Antibody Fv variants against a YqcC-like protein

The target was a YqcC-like domain-containing protein from Erwiniaceae.

Target sequence: MSREQQIQERLLAIESLLKQAGLWQSVAPNSEAFTSTEPFCLDTMTPLQWLQWVFLPRMQALLDAAAPLPVALAIGPYYEVWLEGEIPERAALLHRLNAFDQLFESPN

Starting Fv, with VH and VL each numbered sequentially: VH: QVQLVQSGAEVKKPGASVKVSCKAFGYTFTDHSIHWVRQAPGQGLEWVGWILPKNGLTKYAQKFQGRVTMTRDTSISTAYMELSRLRSDDTAVYYCARLDFDYFILYLDVWGQGTMVTVSS VL: DIQMTQSPSSVSASVGDRVTIACRASQDLGIALNWYQQRPGKAPQLLIYAASTLQSGVPSRFSGSGSGTDFTLTINSLQPEDFATYYCQQQNPLHSTFGGGTKLEIK

This is the structural model for those sequences.
């Protein structure tokens, strides 16, 4: 299985979990939220908003365009800190985020 | 040339407060968070917290919650850290550092020279 | 909370030696692990980010490796300016954690 196919599968796994858990939002953040210059839009979005409305669409767009993928990526540690004791789906979400990060553990 | 320049050494008594400044040069101050890290003599690095200069949002390590206040003045590209109710174990060099990132990997790429704060009776 | 453990706490070596410093995280970091060098009396300086990426201006005798919970800094052919304390660090948007440091001393 190609790296791109593995990335696609793990993006879908994250999306499916968010939907199953009732964490998938139907209303996007305000347009101003997307103008943040902070990592993870830390100042304008919750981590779940950023995951659904920035991360997943951006990665999907890169795959769809066959564009260069990020050289380095690690999102799991952010959610580890943020999700501590917050939701029953915490372990499942972190598992999927860490599995996604593993595809970027061999920097070019 | 990106640089962070800190205020000079301070000597304080227990129970007092200290305010350390960190002036940024060579980049857009509001584009990067400023982190504060301290180092007691002969000890390792200890993270204190961060401030986002753009809007003043802060996050503090639990150990310092309630005693530390971080502020900034964007008109002079300067961040501040104030530590109150000083104790002798607050004696340390206090560093400011700029956060940068490459996609989702975060790191402290530029550090100030440090400010020695000595707390003694 | 993420905890970082460095080993050894100190090491004595000679110019020209190869030195390896280990860092263990209490949680999976992927490659989100940084290394800093602190020369005596100076501020820390970024050495390596993303486990293995050298910061601009860092000599190629420095290398980093590892992922997940176990990371290594290697210095090949030590130079006099490399005698310093080395810190590993995890950094995420909310928290930062440093290892306890490894002091590299002249034998």
């Amino acid at each position: 299985m190609s790296r791109e196919q593995q990335i696609q599968e793990r993006l879908l796994a994250i999306e499916s979990l968010l939907k199953q858990a009732g964490l998938w939002q139907s209303v996007a953040p305000n347009s101003e939220a997307f103008t943040s210059t902070e990592p993870f839009c830390l100042d304008t979005m919750t981590p779940l908003q950023w995951l659904q409305w920035v991360f997943l669409p951006r990665m999907q767009a890169l795959l769809d365009a066959a564009a260069p993928l990020p050289v380095a990526l690690a999102i799991g540690p952010y959610y580890e800190v943020w999700l501590e004791g917050e939701i029953p789906e915490r372990a499942a979400l972190l598992h999927r985020l860490n599995a996604f990060d593993q595809l970027f553990e061999s920097p070019n | 040339q990106v640089q962070l320049v800190q205020s000079g050494a301070e000597v304080k008594k227990p129970g007092a407060s200290v305010k350390v400044s960190c002036k940024a040069f060579g980049y857009t101050f509001t584009d990067h968070s400023i982190h504060w890290v301290r180092q007691a003599p002969g000890q390792g690095l200890e993270w204190v917290g961060w401030i986002l200069p753009k809007n003043g949002l802060t996050k503090y390590a639990q150990k310092f919650q309630g005693r530390v206040t971080m502020t900034r003045d964007t008109s002079i590209s300067t961040a501040y850290m104030e530590l109150s109710r000083l104790r002798s174990d607050d004696t340390a060099v206090y560093y400011c550092a700029r956060l940068d990132f490459d996609y989702f990997i975060l790191y402290l790429d530029v550090w100030g020279q440090g400010t020695m704060v000595t707390v003694s009776s | 909370d993420i905890q970082m453990t460095q080993s050894p706490s100190s090491v004595s070596a000679s110019v020209g030696d190869r030195v390896t410093i280990a860092c263990r995280a209490s949680q999976d970091l992927g490659i989100a692990l940084n290394w800093y060098q602190q020369r005596p009396g100076k501020a820390p300086q970024l050495l390596i980010y993303a486990a293995s990426t050298l910061q601009s201006g860092v000599p190629s005798r420095f290398s980093g490796s590892g992922s997940g919970t176990d990371f290594t800094l290697t210095i090949n052919s030590l130079q006099p300016e490399d005698f310093a304390t080395y810190y590993c660090q995890q950094q995420n948007p909310l928290h930062s954690t440093f290892g306890g440091g490894t002091k590299l001393e002249i034998k």

None of these antibodies was made or assayed, so every structure and binding effect below is a computed prediction.

1. The first mutation was VL H95F, in CDR-L3, where histidine lay against target Val81. The variant was predicted to perform better than the starting design and became the running best. Phe95 met the same valine, so the gain probably came from matching a nonpolar side chain with a more hydrophobic ring.

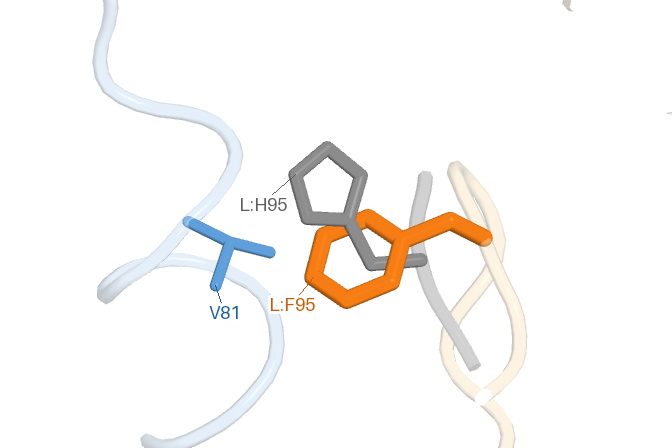
VL H95F beside target Val81, with the old side chain in gray, the new one in orange and the target in blue. Dashes in these pictures mark polar contacts in a single prediction; the description keeps to bonds found in a majority of the models.

2. VL A32M lengthened a CDR-L1 alanine that only grazed target Ala74. Computationally, this binder bound far less favorably than the running best, and Ala32 stayed. Met32 pressed against target Ala74 and Pro77. Added contact need not help: the space may have been too tight for a long side chain.

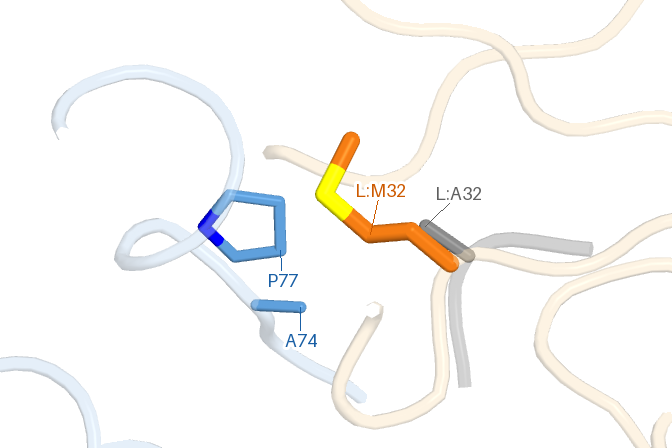
VL A32M with target Ala74 and Pro77.

3. VL F95P put proline in place of the ring resting on target Val81. With this mutation, the Fv was expected to bind much worse, so Phe95 was kept. The modelled complex was too uncertain to show new contacts. Proline plausibly both removed the ring's packing and constrained the CDR-L3 backbone.

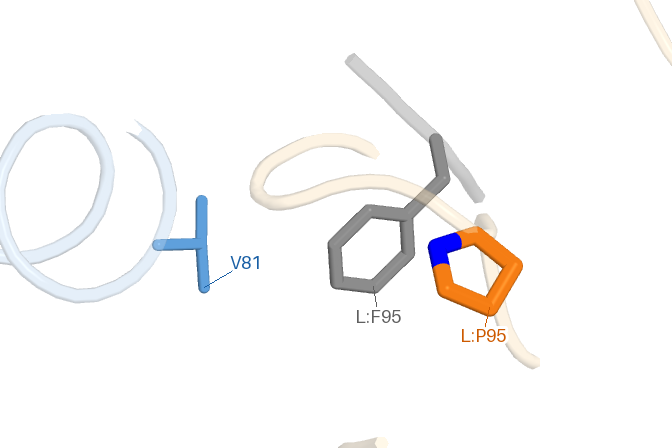
VL F95P laid onto the earlier design's pose, near target Val81.

4. VL D28F replaced a CDR-L1 aspartate in marginal contact with target Pro77. The variant was predicted to be about as good a binder as the running best and was not adopted. Phe28 lay against target Pro77 and Asn98, but perhaps remained too exposed for this packing to pay off.

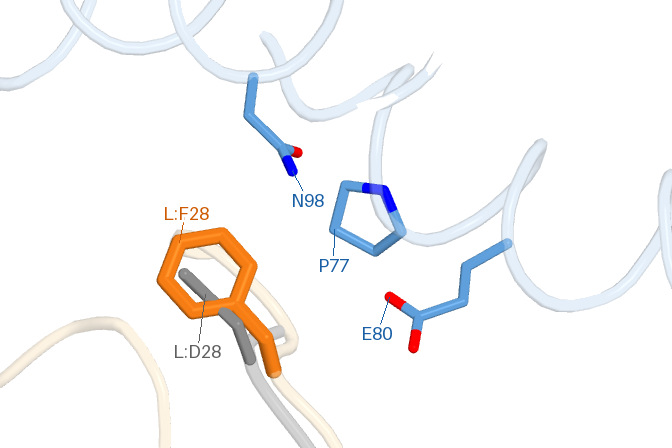
VL D28F with target Pro77, Glu80 and Asn98.

5. VH L106H changed a CDR-H3 leucine that sat against target Pro39. Predicted binding went down sharply, and the leucine was retained. The variant could not be placed reliably on the target. A polar imidazole was probably a poor substitute for leucine against the hydrocarbon ring of proline.

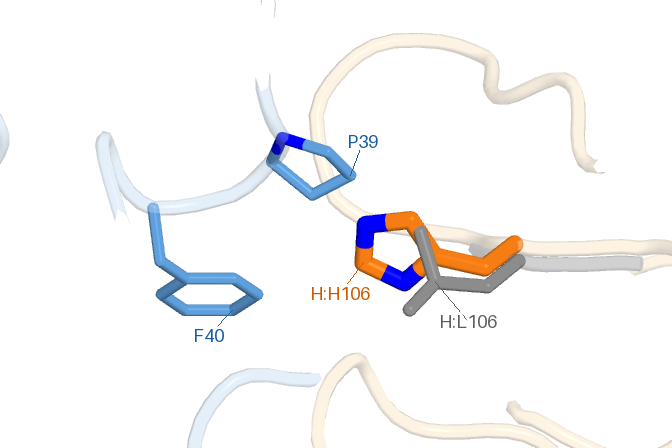
VH L106H with target Pro39 and Phe40.

6. VL P93S altered a CDR-L3 proline nestled against target Phe40 and Tyr78. In the prediction, the variant performed far worse than the running best and was dropped. No dependable binding arrangement emerged. Serine likely gave up both a nonpolar surface suited to those aromatic rings and the stiffness that shaped the loop.

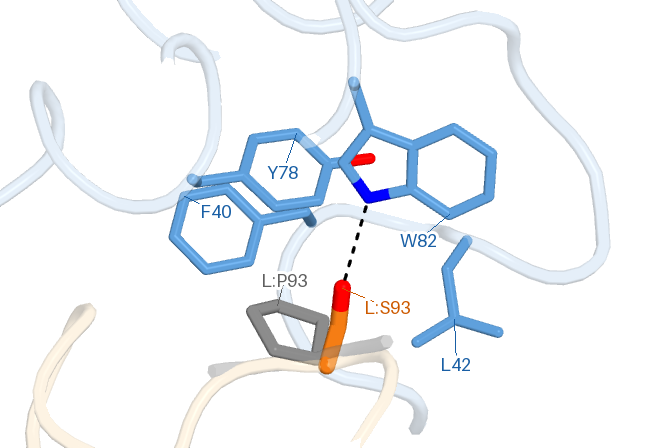
VL P93S among target Phe40, Leu42, Tyr78 and Trp82.

7. VL Q91A shortened a CDR-L3 glutamine that had no consistent contact with the target. Computed binding was comparable to that of the running best, which stayed unchanged. Ala91 did not engage the target either, although VH Phe101 picked up contact with target Glu38. The glutamine side chain apparently contributed little.

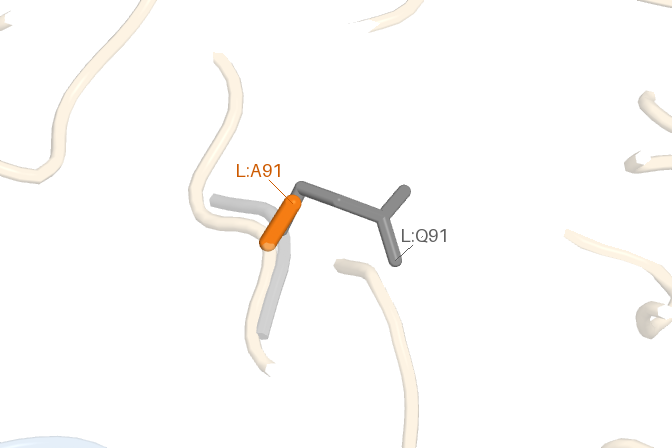
The old and new side chains of VL Q91A.

8. VH Y103F removed the hydroxyl from a CDR-H3 tyrosine touching target Arg58 and Pro70. The resulting Fv was expected to bind about equally well, and Tyr103 remained. Phe103 still met target Pro70 but no longer Arg58, suggesting that the hydroxyl and the arginine contact were dispensable at this position.

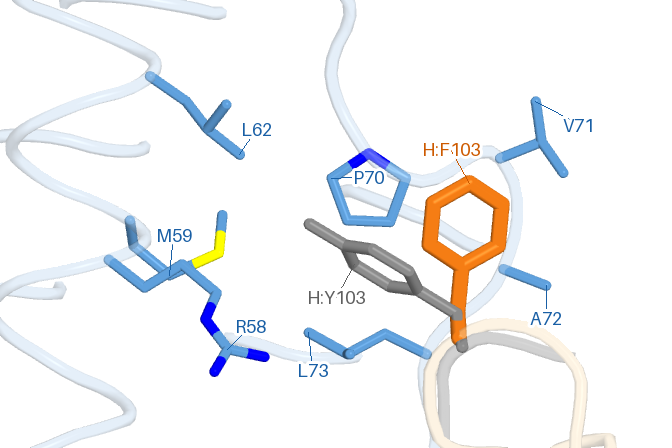
VH Y103F with nearby target residues, including Arg58 and Pro70.

9. VH D31Y replaced a CDR-H1 aspartate that brushed target Thr37 and Glu38. As modelled, the variant was roughly as good a binder as the running best and was not carried forward. Tyr31 leaned on target Thr37, while VH Lys54 lost its hydrogen bond to that threonine. The two effects may have cancelled.

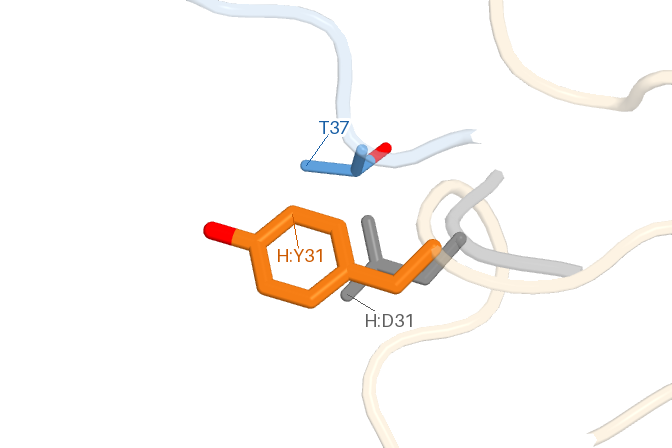
VH D31Y beside target Thr37.

10. VH F104Y added a hydroxyl to the CDR-H3 ring surrounded by target Phe40, Trp50, Phe55, Leu73 and Ile75. Predicted binding went up greatly, and the variant became the running best. Tyr104 preserved that packing and hydrogen-bonded to target Arg58. Elsewhere, target Asp43 gained a hydrogen bond from VH Asn55 and contact with VH Leu57, while VL Leu94 came away from target Val81. Tyrosine probably suited the pocket because it filled the hydrophobic space while offering a polar tip, and the closer fit of CDR-H2 may have helped too.

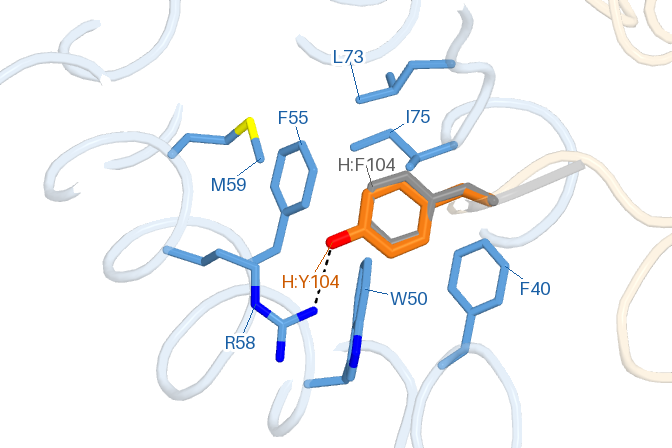
VH F104Y among target Phe40, Trp50, Phe55, Arg58, Met59, Leu73 and Ile75.

11. VL and CDR-H3 were left alone in the next step, VH L57K, which put a positive charge where a CDR-H2 leucine touched target Asp43. The variant was predicted to perform far worse than the running best and was set aside. Lys57 formed no salt bridge and only skimmed target Leu42. Despite some new packing elsewhere, hydrogen bonds were lost from VH Asn55 to target Asp43 and from VL Ser67 to target Glu105. Leucine may have seated CDR-H2 in a way that flexible lysine could not.

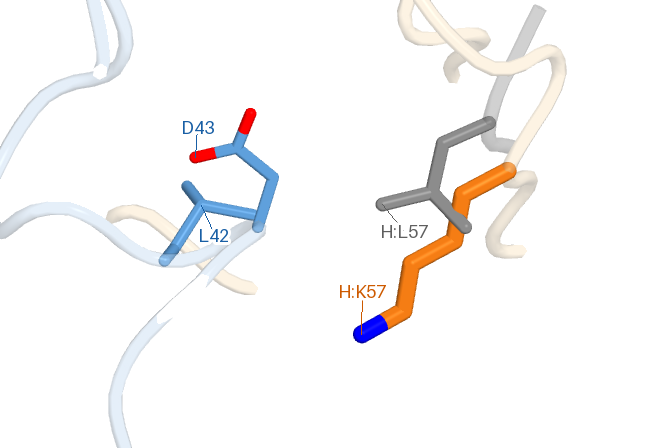
VH L57K with target Leu42 and Asp43.

12. VL N92G removed a CDR-L3 side chain that scarcely reached target Val81. Computationally, this binder bound much less favorably than the running best, so Asn92 stayed. Gly92 made no lasting target contact. The hydrogen bonds from VH Asn55 to target Asp43 and from VH Tyr104 to target Arg58 disappeared, as did the contact of VL Pro93 with target Leu42. The asparagine probably acted indirectly, by supporting the loop's shape.

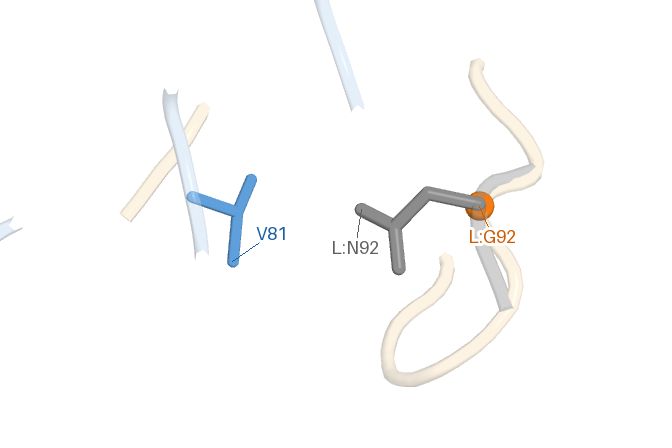
VL N92G near target Val81.

13. VH I105A trimmed a CDR-H3 isoleucine lying along target Ala72, Leu73 and Ala74. With this mutation, the Fv was expected to bind far worse, and Ile105 was kept. Ala105 had no stable hold on the target, and more distant losses included the hydrogen bond from VH Asn55 to target Asp43. A methyl group was likely too small to cover this target loop.

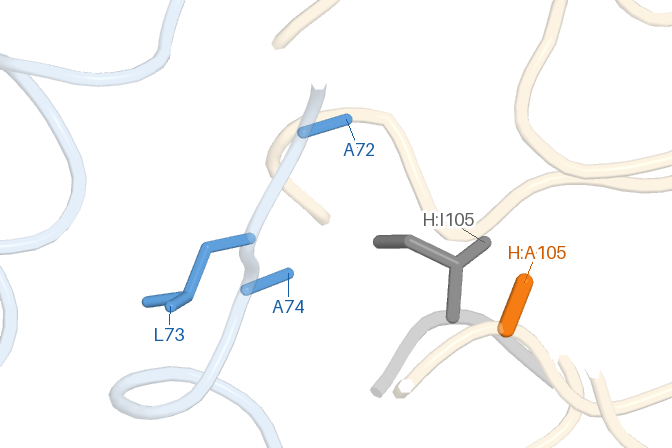
VH I105A along target Ala72, Leu73 and Ala74.

14. VL G30R introduced a long, basic side chain at a CDR-L1 glycine lightly touching target Pro77 and Glu105. The variant was a better predicted binder than the running best and replaced it. Arg30 stretched across target Pro77, Asn98, Asp101 and Glu105 and formed a salt bridge with that glutamate, which lost its hydrogen bond to VL Ser67. Reach and charge complementarity at this acidic patch probably outweighed the loss.

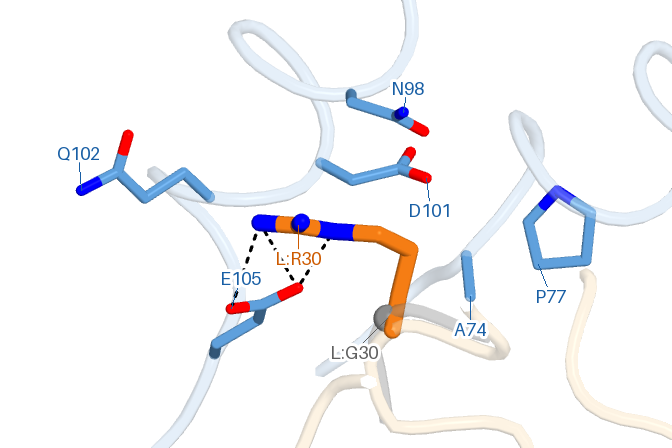
VL G30R with target Ala74, Pro77, Asn98, Asp101, Gln102 and Glu105.

15. VL N92D swapped amide for carboxylate at the CDR-L3 residue just within reach of target Val81. Predicted binding went down, and the mutation was not kept. Asp92 only grazed target Tyr78. VL Gln27 lost its hydrogen bond to the backbone of target Pro77, although VL Arg30 gained one to the backbone of target Asn98. Taken with step 12, this suggested that the loop preferred a neutral amide to either a charge or no side chain.

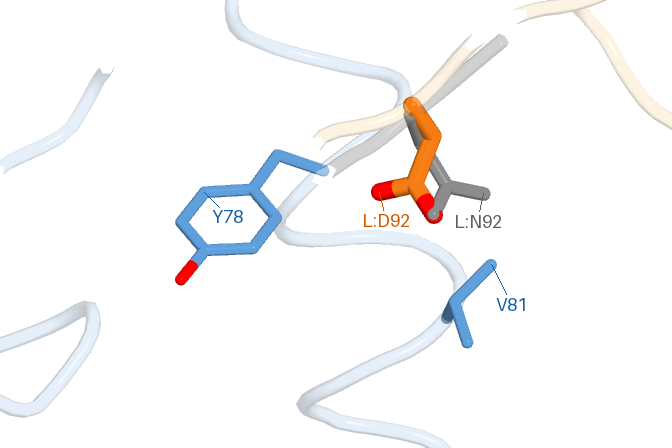
VL N92D with target Tyr78 and Val81.

16. VH F101Y added a hydroxyl to the CDR-H3 phenylalanine resting on target Pro39. As computed, the variant performed worse than the running best, and Phe101 stayed. Tyr101 still met the proline, and VL Leu94 gained contact with target Trp82. However, VH Tyr104 drew away from target Leu73, and VH Lys54 and VL Gln27 lost their hydrogen bonds to the target. Accommodating a hydroxyl with no evident partner may have shifted the interface.

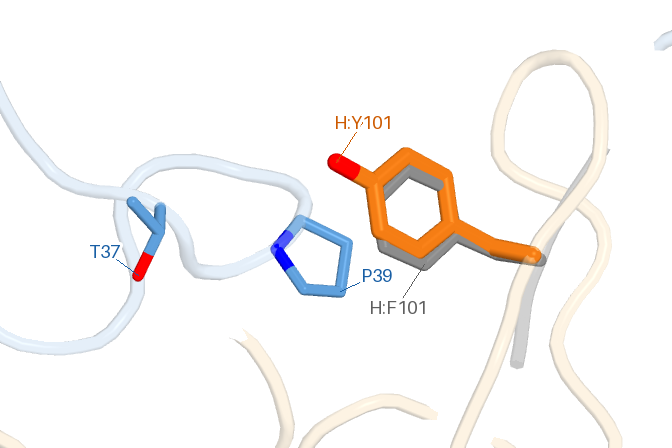
VH F101Y with target Thr37 and Pro39.

The best design overall carried VL H95F, VH F104Y and VL G30R. It was predicted to bind far better than the start, with a confidently modelled interface.

Final Fv: VH: QVQLVQSGAEVKKPGASVKVSCKAFGYTFTDHSIHWVRQAPGQGLEWVGWILPKNGLTKYAQKFQGRVTMTRDTSISTAYMELSRLRSDDTAVYYCARLDFDYYILYLDVWGQGTMVTVSS VL: DIQMTQSPSSVSASVGDRVTIACRASQDLRIALNWYQQRPGKAPQLLIYAASTLQSGVPSRFSGSGSGTDFTLTINSLQPEDFATYYCQQQNPLFSTFGGGTKLEIK

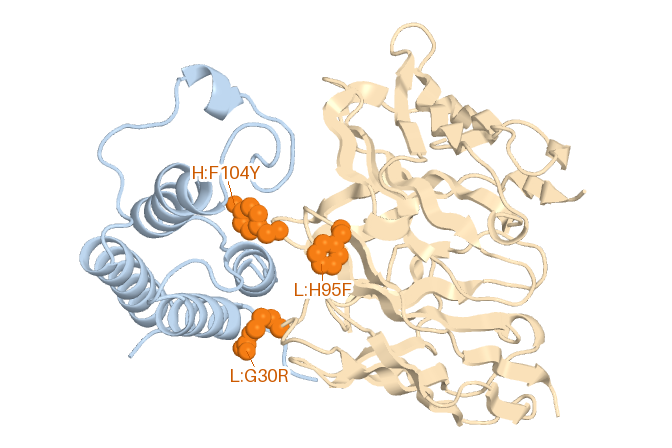
The whole final complex, with the target in pale blue, the Fv in pale orange and the side chains that differ from the start as orange spheres.

Against this target, the predictions favored a largely hydrophobic core built on CDR-H3. VH position 104 did best with tyrosine in the pocket formed by target Phe40, Trp50, Phe55, Leu73 and Ile75. Its hydrogen bond to target Arg58 was not evident in the final model, so that bond was only a tentative explanation. Around it, the predictions preferred bulky nonpolar side chains: VH Phe101 and Leu106 on target Pro39, and VH Ile105 along target Leu73 and Ala74. CDR-L3 extended the core with VL Pro93 against target Phe40, Leu42 and Tyr78, and VL Phe95 against target Val81.

Beyond the core, the predictions favored arginine at VL position 30, facing target Asp101 and Glu105, along with leucine at VH position 57, a small residue at VL position 32 and asparagine at VL position 92. The mutations tried at VL positions 28 and 91 and VH positions 31 and 103 made little difference. The changes to avoid, on this computed evidence, were shrinking the core's side chains, adding polar groups without partners, altering the flexibility of CDR-L3, and trading a well-packed leucine for lysine merely because an acidic residue lay nearby.